How does a binder grip a surface where aspartates and glutamates lie among hydrophobic side chains and an arginine? Charged groups give up water reluctantly, while hydrophobic ones need a close fit. That is the problem at this largely helical site on YhbY, a bacterial RNA-binding protein involved in ribosome assembly.

Target: MITTKQRSQLKALANTLKPTVIIGKGDLTDNIINEIEVGLYNHEIVKVSALKSCESSARDMCDDVCRVLGCDPVIVVGNRFVVYKPTDKKDFEHLL

Starting nanobody: QVQLVESGGGSVQAGGSLRLSCAASGNTIYILLLGWFRQGPGKEREGVASIRIASGSTYYTDSVKGRFTISQDNAKNTIYLQMNSLKPEDTAMYFCAGRTGLSSKWLDPENWQYWGRGTQVTVSS

Every structure and binding verdict here comes from prediction, and none from measurement. Residues are numbered sequentially along each chain, not by an antibody scheme. All changes are to the nanobody's running best, initially the starting sequence.

Q: Binder Arg52, in CDR2, forms salt bridges with target Asp60 and Asp64 and a hydrogen bond with Ser56. Leu102, in CDR3, rests against target Asp27 and Leu28. Do Arg52Asn and Leu102Val together help or harm binding?

A: They harm it, by prediction. The mutant has no reliable pose, so its contacts are unknown, and either change could be responsible.

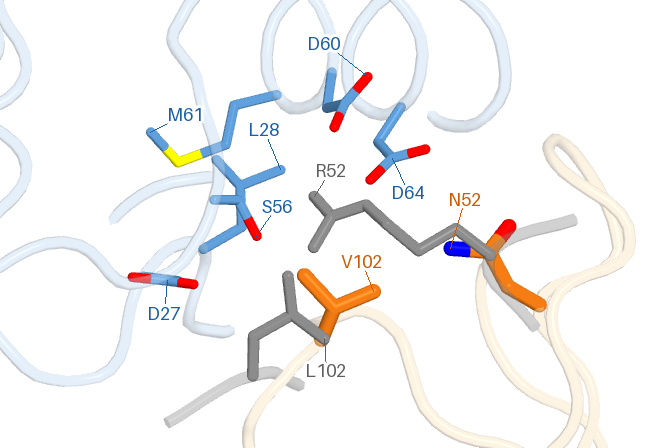
Arg52Asn and Leu102Val near target Asp27, Leu28, Asp60 and Asp64, with old side chains gray, new ones orange and target residues blue. Only one of the repeated predictions is pictured each time, with dashes for its possible hydrogen bonds; the text counts only contacts that most of the models share.

Q: Ser57, in CDR2, hydrogen-bonds to target Asp60. Is Ser57Val positive, negative or null for affinity?

A: Negative, most likely. The model cannot place this mutant with confidence, but valine has no side-chain donor to offer a carboxylate, which may explain the loss.

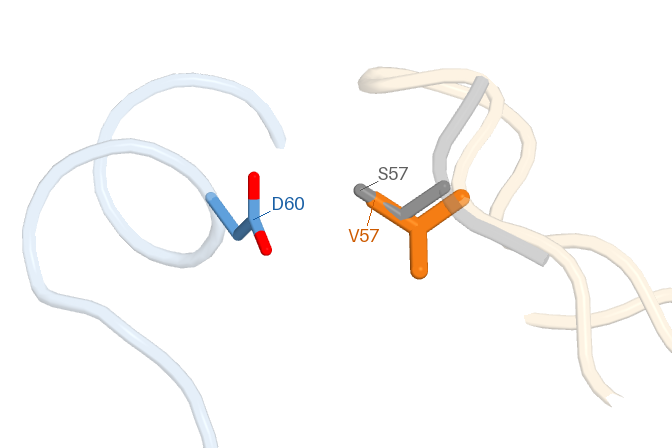
Ser57Val beside target Asp60.

Q: Is the binder weaker or stronger with Arg52Asn alone, at the position bridging target Asp60 and Asp64?

A: Weaker, as computed, again without a trustworthy pose. This change suffices to do harm, presumably because short, neutral asparagine cannot replace the salt bridges. The effect of Leu102Val remains unknown.

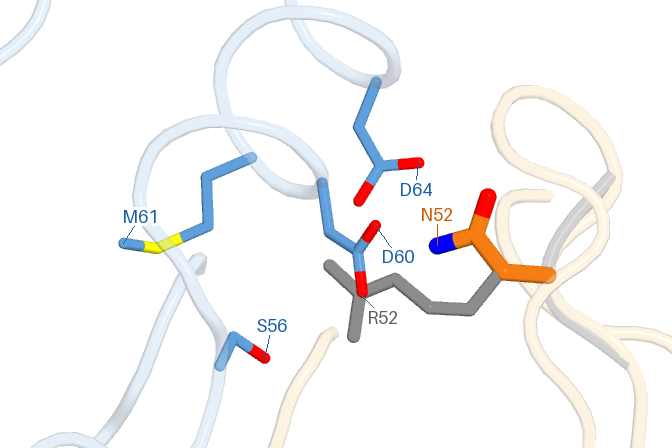
Arg52Asn laid onto the earlier design's pose, near target Ser56, Asp60 and Asp64.

Q: Tyr30, in CDR1, leans on target Val68, and Trp106, in CDR3, hydrogen-bonds to target Glu55. Do Tyr30Arg and Trp106Arg reduce binding?

A: No, they greatly increase predicted binding, and this mutant becomes the running best. Arg30 keeps the Val68 contact, adding a salt bridge to target Glu37 and a hydrogen bond to Asn34. Arg106 pairs with target Asp27 and Glu55 and hydrogen-bonds to Ser56. Positive charge seems to suit these acidic patches, though the credit cannot be divided.

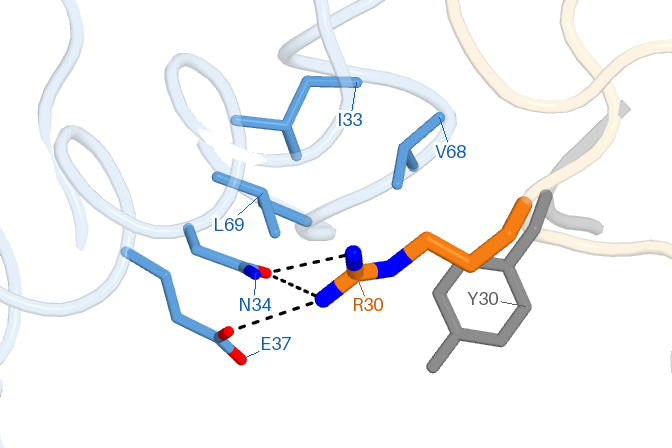
Tyr30Arg among target Ile33, Asn34, Glu37 and Val68.

Q: Arg106 now bridges target Asp27 and Glu55, while Gln113, also in CDR3, makes no lasting contact. Do Arg106Ala and Gln113Asp help or harm?

A: Neither, really, in the model, so the running best stays. Neither new residue holds on to the target. Unless Asp113 somehow compensates, the Arg106 salt bridges contribute little, which hints that Arg30 supplied more of the previous gain.

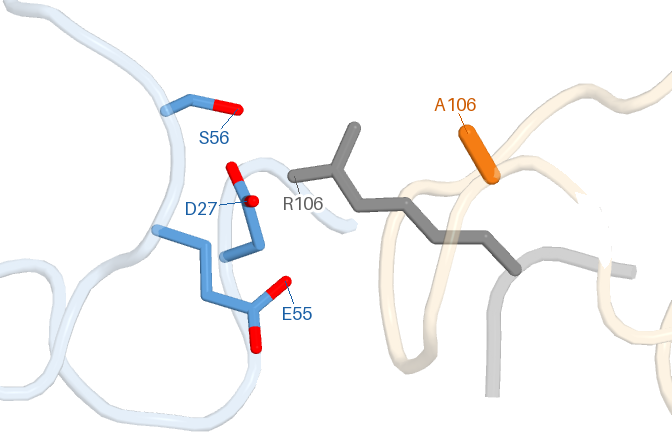
Arg106Ala near target Asp27, Glu55 and Ser56.

Q: In CDR3, Thr100 hydrogen-bonds to target Asp30, and Lys105 has no regular partner. How would you rate Thr100Arg with Lys105Gly for affinity?

A: Positive, most likely, and both are carried forward. Arg100 forms a salt bridge with target Asp30, and binder Arg30 now reaches that aspartate too, although Leu102 stops packing against target Leu28. The added charge pairing is a plausible cause, but Gly105, which makes no steady contact, might help through loop shape.

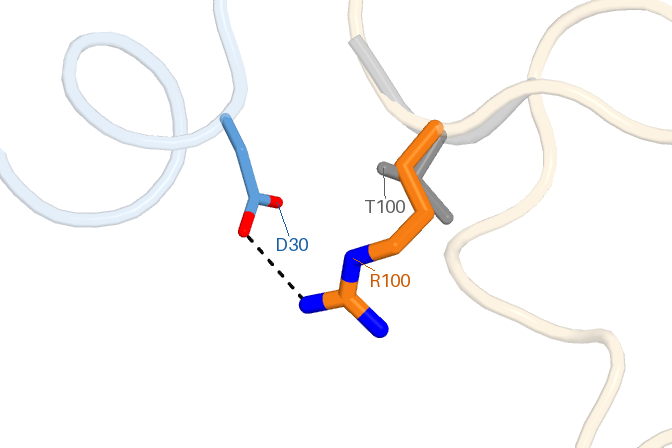
Thr100Arg beside target Asp30.

Q: Binder Arg30 and Arg100 share target Asp30, and Arg30 also engages Glu37, Asn34 and Val68. Is the binder weaker or stronger with Arg30Gln and Arg100Gly?

A: Much weaker, the prediction says. Gln30 only grazes target Val68, Gly100 hardly reaches Asp30, and binder Leu32 leaves target Leu28 and Ile33. Removing both charges probably unfastens this side of the interface.

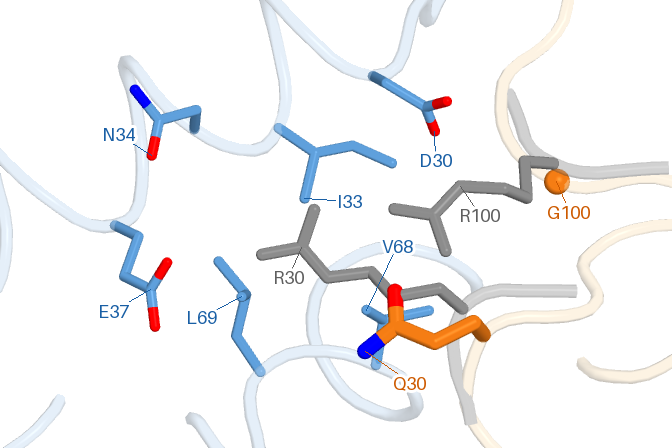
Arg30Gln and Arg100Gly near target Asp30, Asn34, Glu37 and Val68.

Q: Arg52 contacts target Ser56 and Asp60 and pairs with Asp64. Leu102 touches target Asp27 and makes a backbone hydrogen bond with Leu28. Do Arg52Tyr and Leu102His reduce binding?

A: Yes, predicted binding falls sharply. Tyr52 merely brushes target Ser56 and Asp60. His102 keeps the backbone bond, packs against target Leu28 and Met61, and hydrogen-bonds to Ser56 and Asp64. Those additions apparently cannot repay the lost Arg52 charge, or histidine carries a cost of its own.

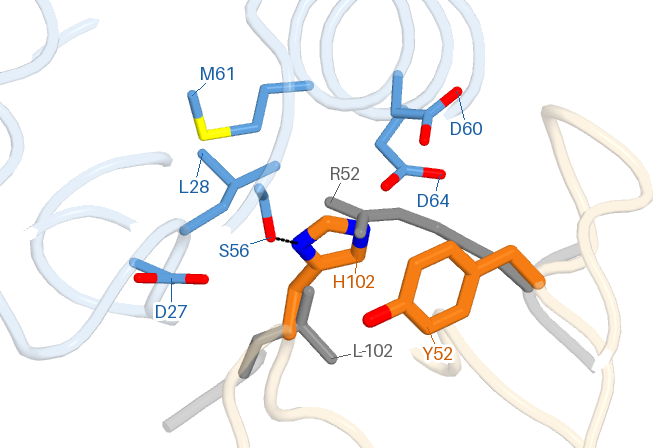
Arg52Tyr and Leu102His among target Leu28, Ser56, Asp60, Met61 and Asp64.

Q: Ala54, in CDR2, nestles against target Asp63, Asp64 and Arg67, while binder Arg30 pairs with target Asp30 and Glu37. Do Arg30Tyr and Ala54Arg help or harm?

A: They are predicted to do great harm, and no dependable pose emerges. Tyrosine cannot form the salt bridges at position 30. Arginine at 54 may also be too bulky, or be repelled by target Arg67 despite the nearby aspartates.

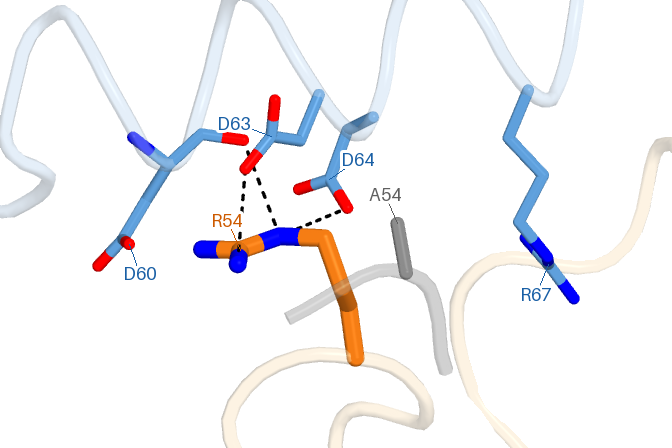
Ala54Arg near target Asp60, Asp63, Asp64 and Arg67.

Q: Leu32, in CDR1, sits against target Leu28, Ile33 and Asp64. Ser103, in CDR3, skims target Gly26 and Asp27. Are Leu32Tyr and Ser103Asp positive, negative or null?

A: Strongly negative, most likely. Tyr32 lies against target Asp64 and Val68, leaving the hydrophobic pair, and binder Arg30 loses target Asn34 and Glu37. Asp103 finds no partner, and binder Arg106 parts from target Asp27. The ring may fit poorly, and the added acid may be unwelcome near Asp27.

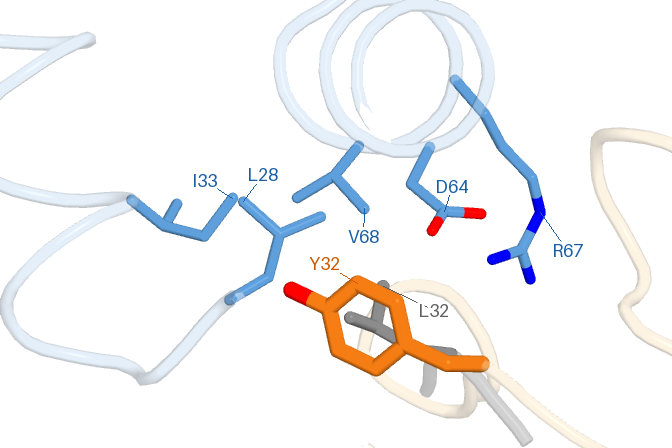
Leu32Tyr among target Leu28, Ile33, Asp64 and Val68.

Q: Ile29, in CDR1, touches target Val68 and hydrogen-bonds through its backbone to Arg67. Gly101, in CDR3, lightly brushes target Leu28, Thr29 and Asp30. Weaker or stronger with Ile29Val and Gly101Tyr?

A: Weaker, as modelled. Val29 preserves both interactions and Tyr101 settles on target Thr29, while binder Leu32 loses target Ile33. The contacts offer no clear explanation, though the loop may need glycine's flexibility.

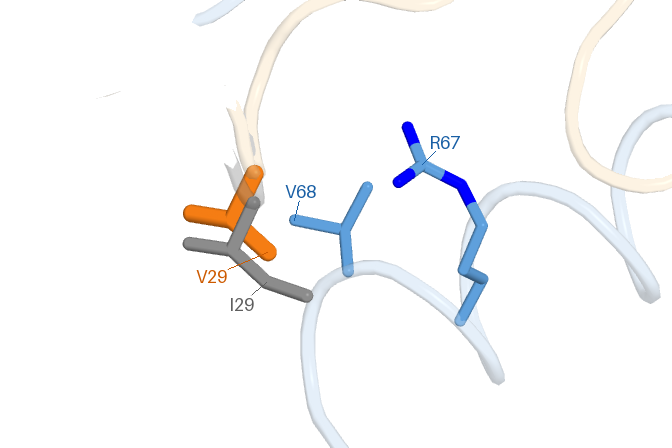
Ile29Val beside target Arg67 and Val68.

Q: Ser57 still hydrogen-bonds to target Asp60. Does Ser57Thr reduce binding?

A: No, predicted binding holds, and the running best is unchanged. Threonine keeps the bond, and binder Arg52 gains a salt bridge to Asp60. Threonine is shaped much like valine, so the earlier loss probably reflects the missing hydroxyl more than branching.

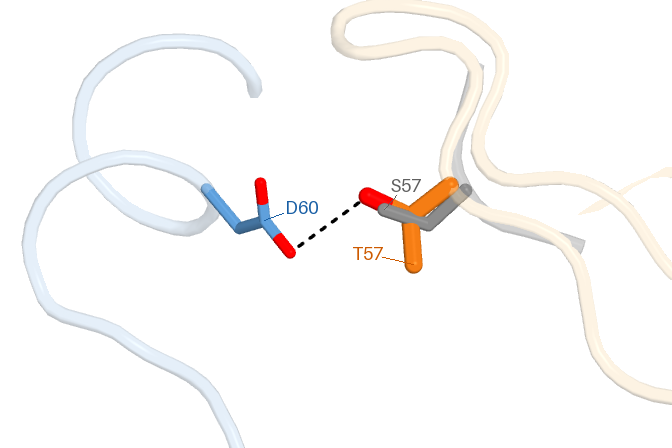
Ser57Thr beside target Asp60.

Q: Gly101 lies close to target Thr29 and Asp30, and Leu102 shares a backbone hydrogen bond with target Leu28. Do Gly101Ala and Leu102Pro help or harm?

A: They harm computed binding. Ala101 packs against target Thr29 and Asp30, and Pro102 against Leu28, but the backbone bond disappears. Binder Arg30 also loses target Asp30, and binder Ile29 loses Arg67 as a hydrogen-bond partner. Proline lacks an amide hydrogen and both changes stiffen the loop, either of which could matter.

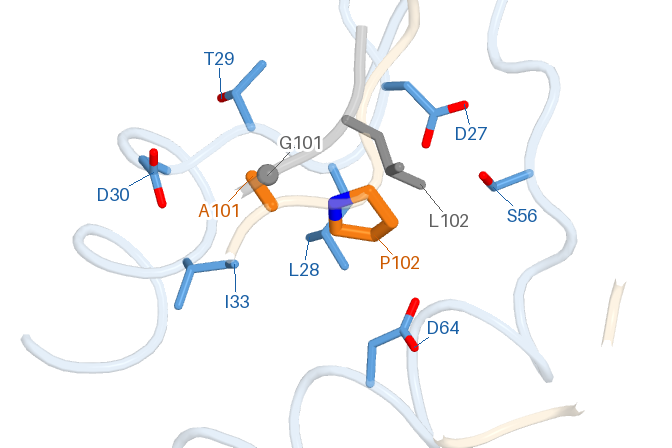
Gly101Ala and Leu102Pro near target Asp27, Leu28, Thr29 and Asp30.

Q: Leu32 covers target Leu28 and Ile33, and Arg52 pairs with target Asp64. How do Leu32Val and Arg52Gln rate for affinity?

A: Negative, most likely. Val32 touches only target Asp64, and Gln52 offers that residue a hydrogen bond in place of a salt bridge. Lost hydrophobic reach and lost charge may both contribute.

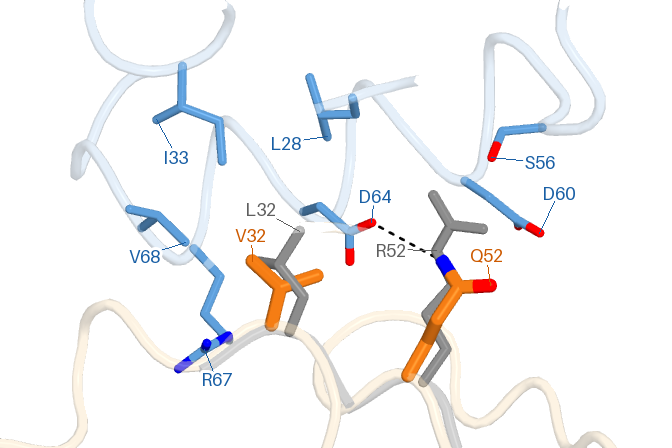
Leu32Val and Arg52Gln near target Leu28, Ile33, Asp60 and Asp64.

Q: Ser57 donates its hydrogen bond to target Asp60, while Asn111, in CDR3, has no stable contact. Is the binder weaker or stronger with Ser57Arg and Asn111Ala?

A: Stronger, by prediction, giving a new running best. Arg57 lies against target Asp60 and forms a salt bridge with it, while Ala111 stays out of contact. A charged donor plausibly suits this aspartate better than a hydroxyl, though neither change is tested alone.

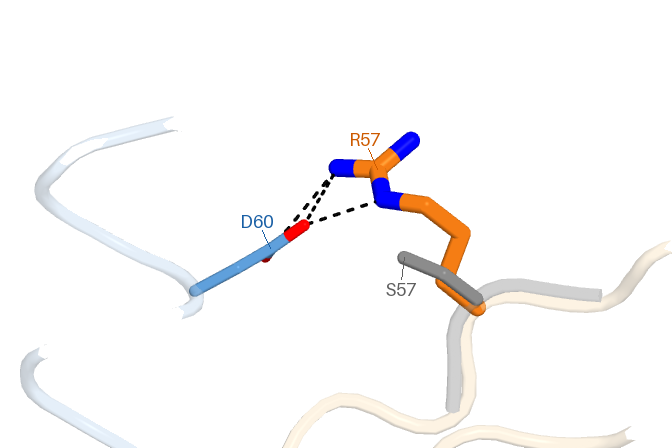
Ser57Arg beside target Asp60.

Q: Ser104, in CDR3, touched target Glu55 at the start but has no steady contact in the running best. Does Ser104Gly reduce binding?

A: No, it increases predicted binding and is kept. Gly104 makes no steady contact either, so the interface does not explain the gain. Glycine may let the loop turn more comfortably.

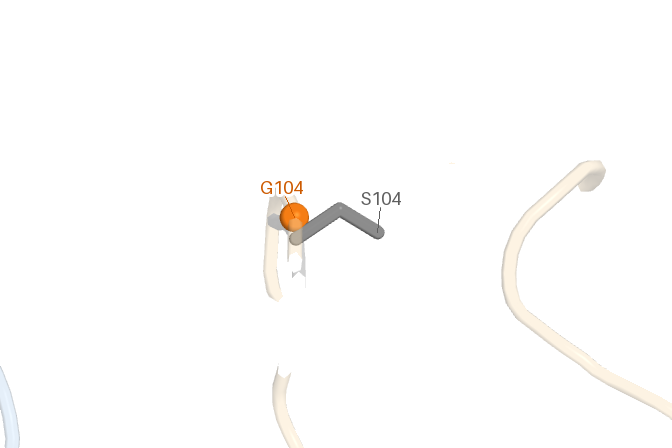
Ser104Gly, with no target residue close enough to be drawn.

Q: Ala54 fits against target Asp63, Asp64 and Arg67, and Gly101 just reaches target Leu28, Thr29 and Asp30. Do Ala54Glu and Gly101Leu help or harm?

A: They harm predicted binding severely, leaving no credible pose. Glutamate would bring negative charge close to two aspartates, and leucine could crowd the loop. Every replacement at either position has accompanied a loss, suggesting tight quarters, though always with a second change.

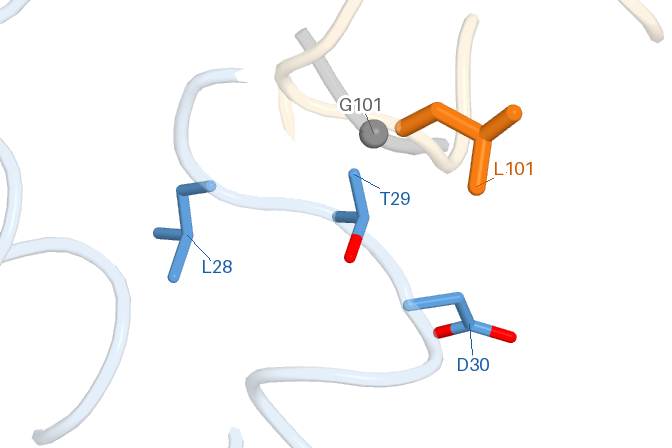
Gly101Leu laid onto the earlier design's pose, near target Leu28, Thr29 and Asp30.

Q: Binder Thr28, in CDR1, makes only glancing contact with target Arg67, and Leu102 rests on target Asp27. Are Thr28Ala and Leu102Asp positive, negative or null?

A: Very negative, most likely. Ala28 has no lasting contact. Asp102 retains the backbone bond to target Leu28 but puts its carboxylate near that of Asp27. Repulsion is the likelier cause, although Thr28Ala may share the blame.

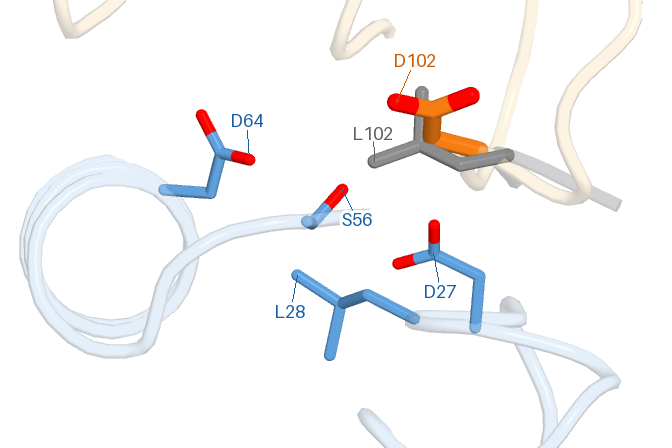
Leu102Asp near target Asp27, Leu28, Ser56 and Asp64.

The best design overall carries Tyr30Arg, Ser57Arg, Thr100Arg, Ser104Gly, Lys105Gly, Trp106Arg and Asn111Ala. It has a confidently modelled interface and is predicted to bind far better than the start.

Final nanobody: QVQLVESGGGSVQAGGSLRLSCAASGNTIRILLLGWFRQGPGKEREGVASIRIASGRTYYTDSVKGRFTISQDNAKNTIYLQMNSLKPEDTAMYFCAGRRGLSGGRLDPEAWQYWGRGTQVTVSS

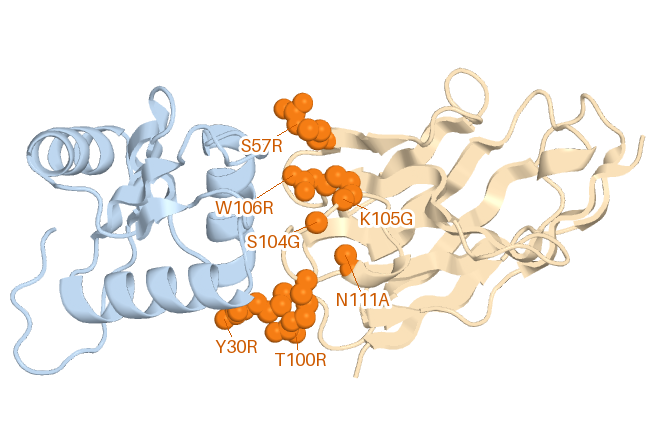
The whole final complex, with the target pale blue, the binder pale orange and side chains that differ from the start as orange spheres.

What, then, does this target want? The predictions favor long, positively charged side chains facing its acids: binder Arg30 and Arg100 at target Asp30 and Glu37, and binder Arg52 and Arg57 at target Asp64 and Asp60. Arg52 has direct support from a single change, while Arg106 appears dispensable despite its salt bridges.

They also favor leucine at binder position 32, covering target Leu28 and Ile33, small residues at 54 and 101, and glycine at 104. Backbone hydrogen bonds run from binder Ile29 and Ile31 to target Arg67, and from binder Leu102 to target Leu28. The predictions argue against neutral replacements at binder positions 30, 52 and 100, a side chain with no donor at 57, proline at 102, and new acids at 54, 102 or 103, although most of these warnings rest on paired changes.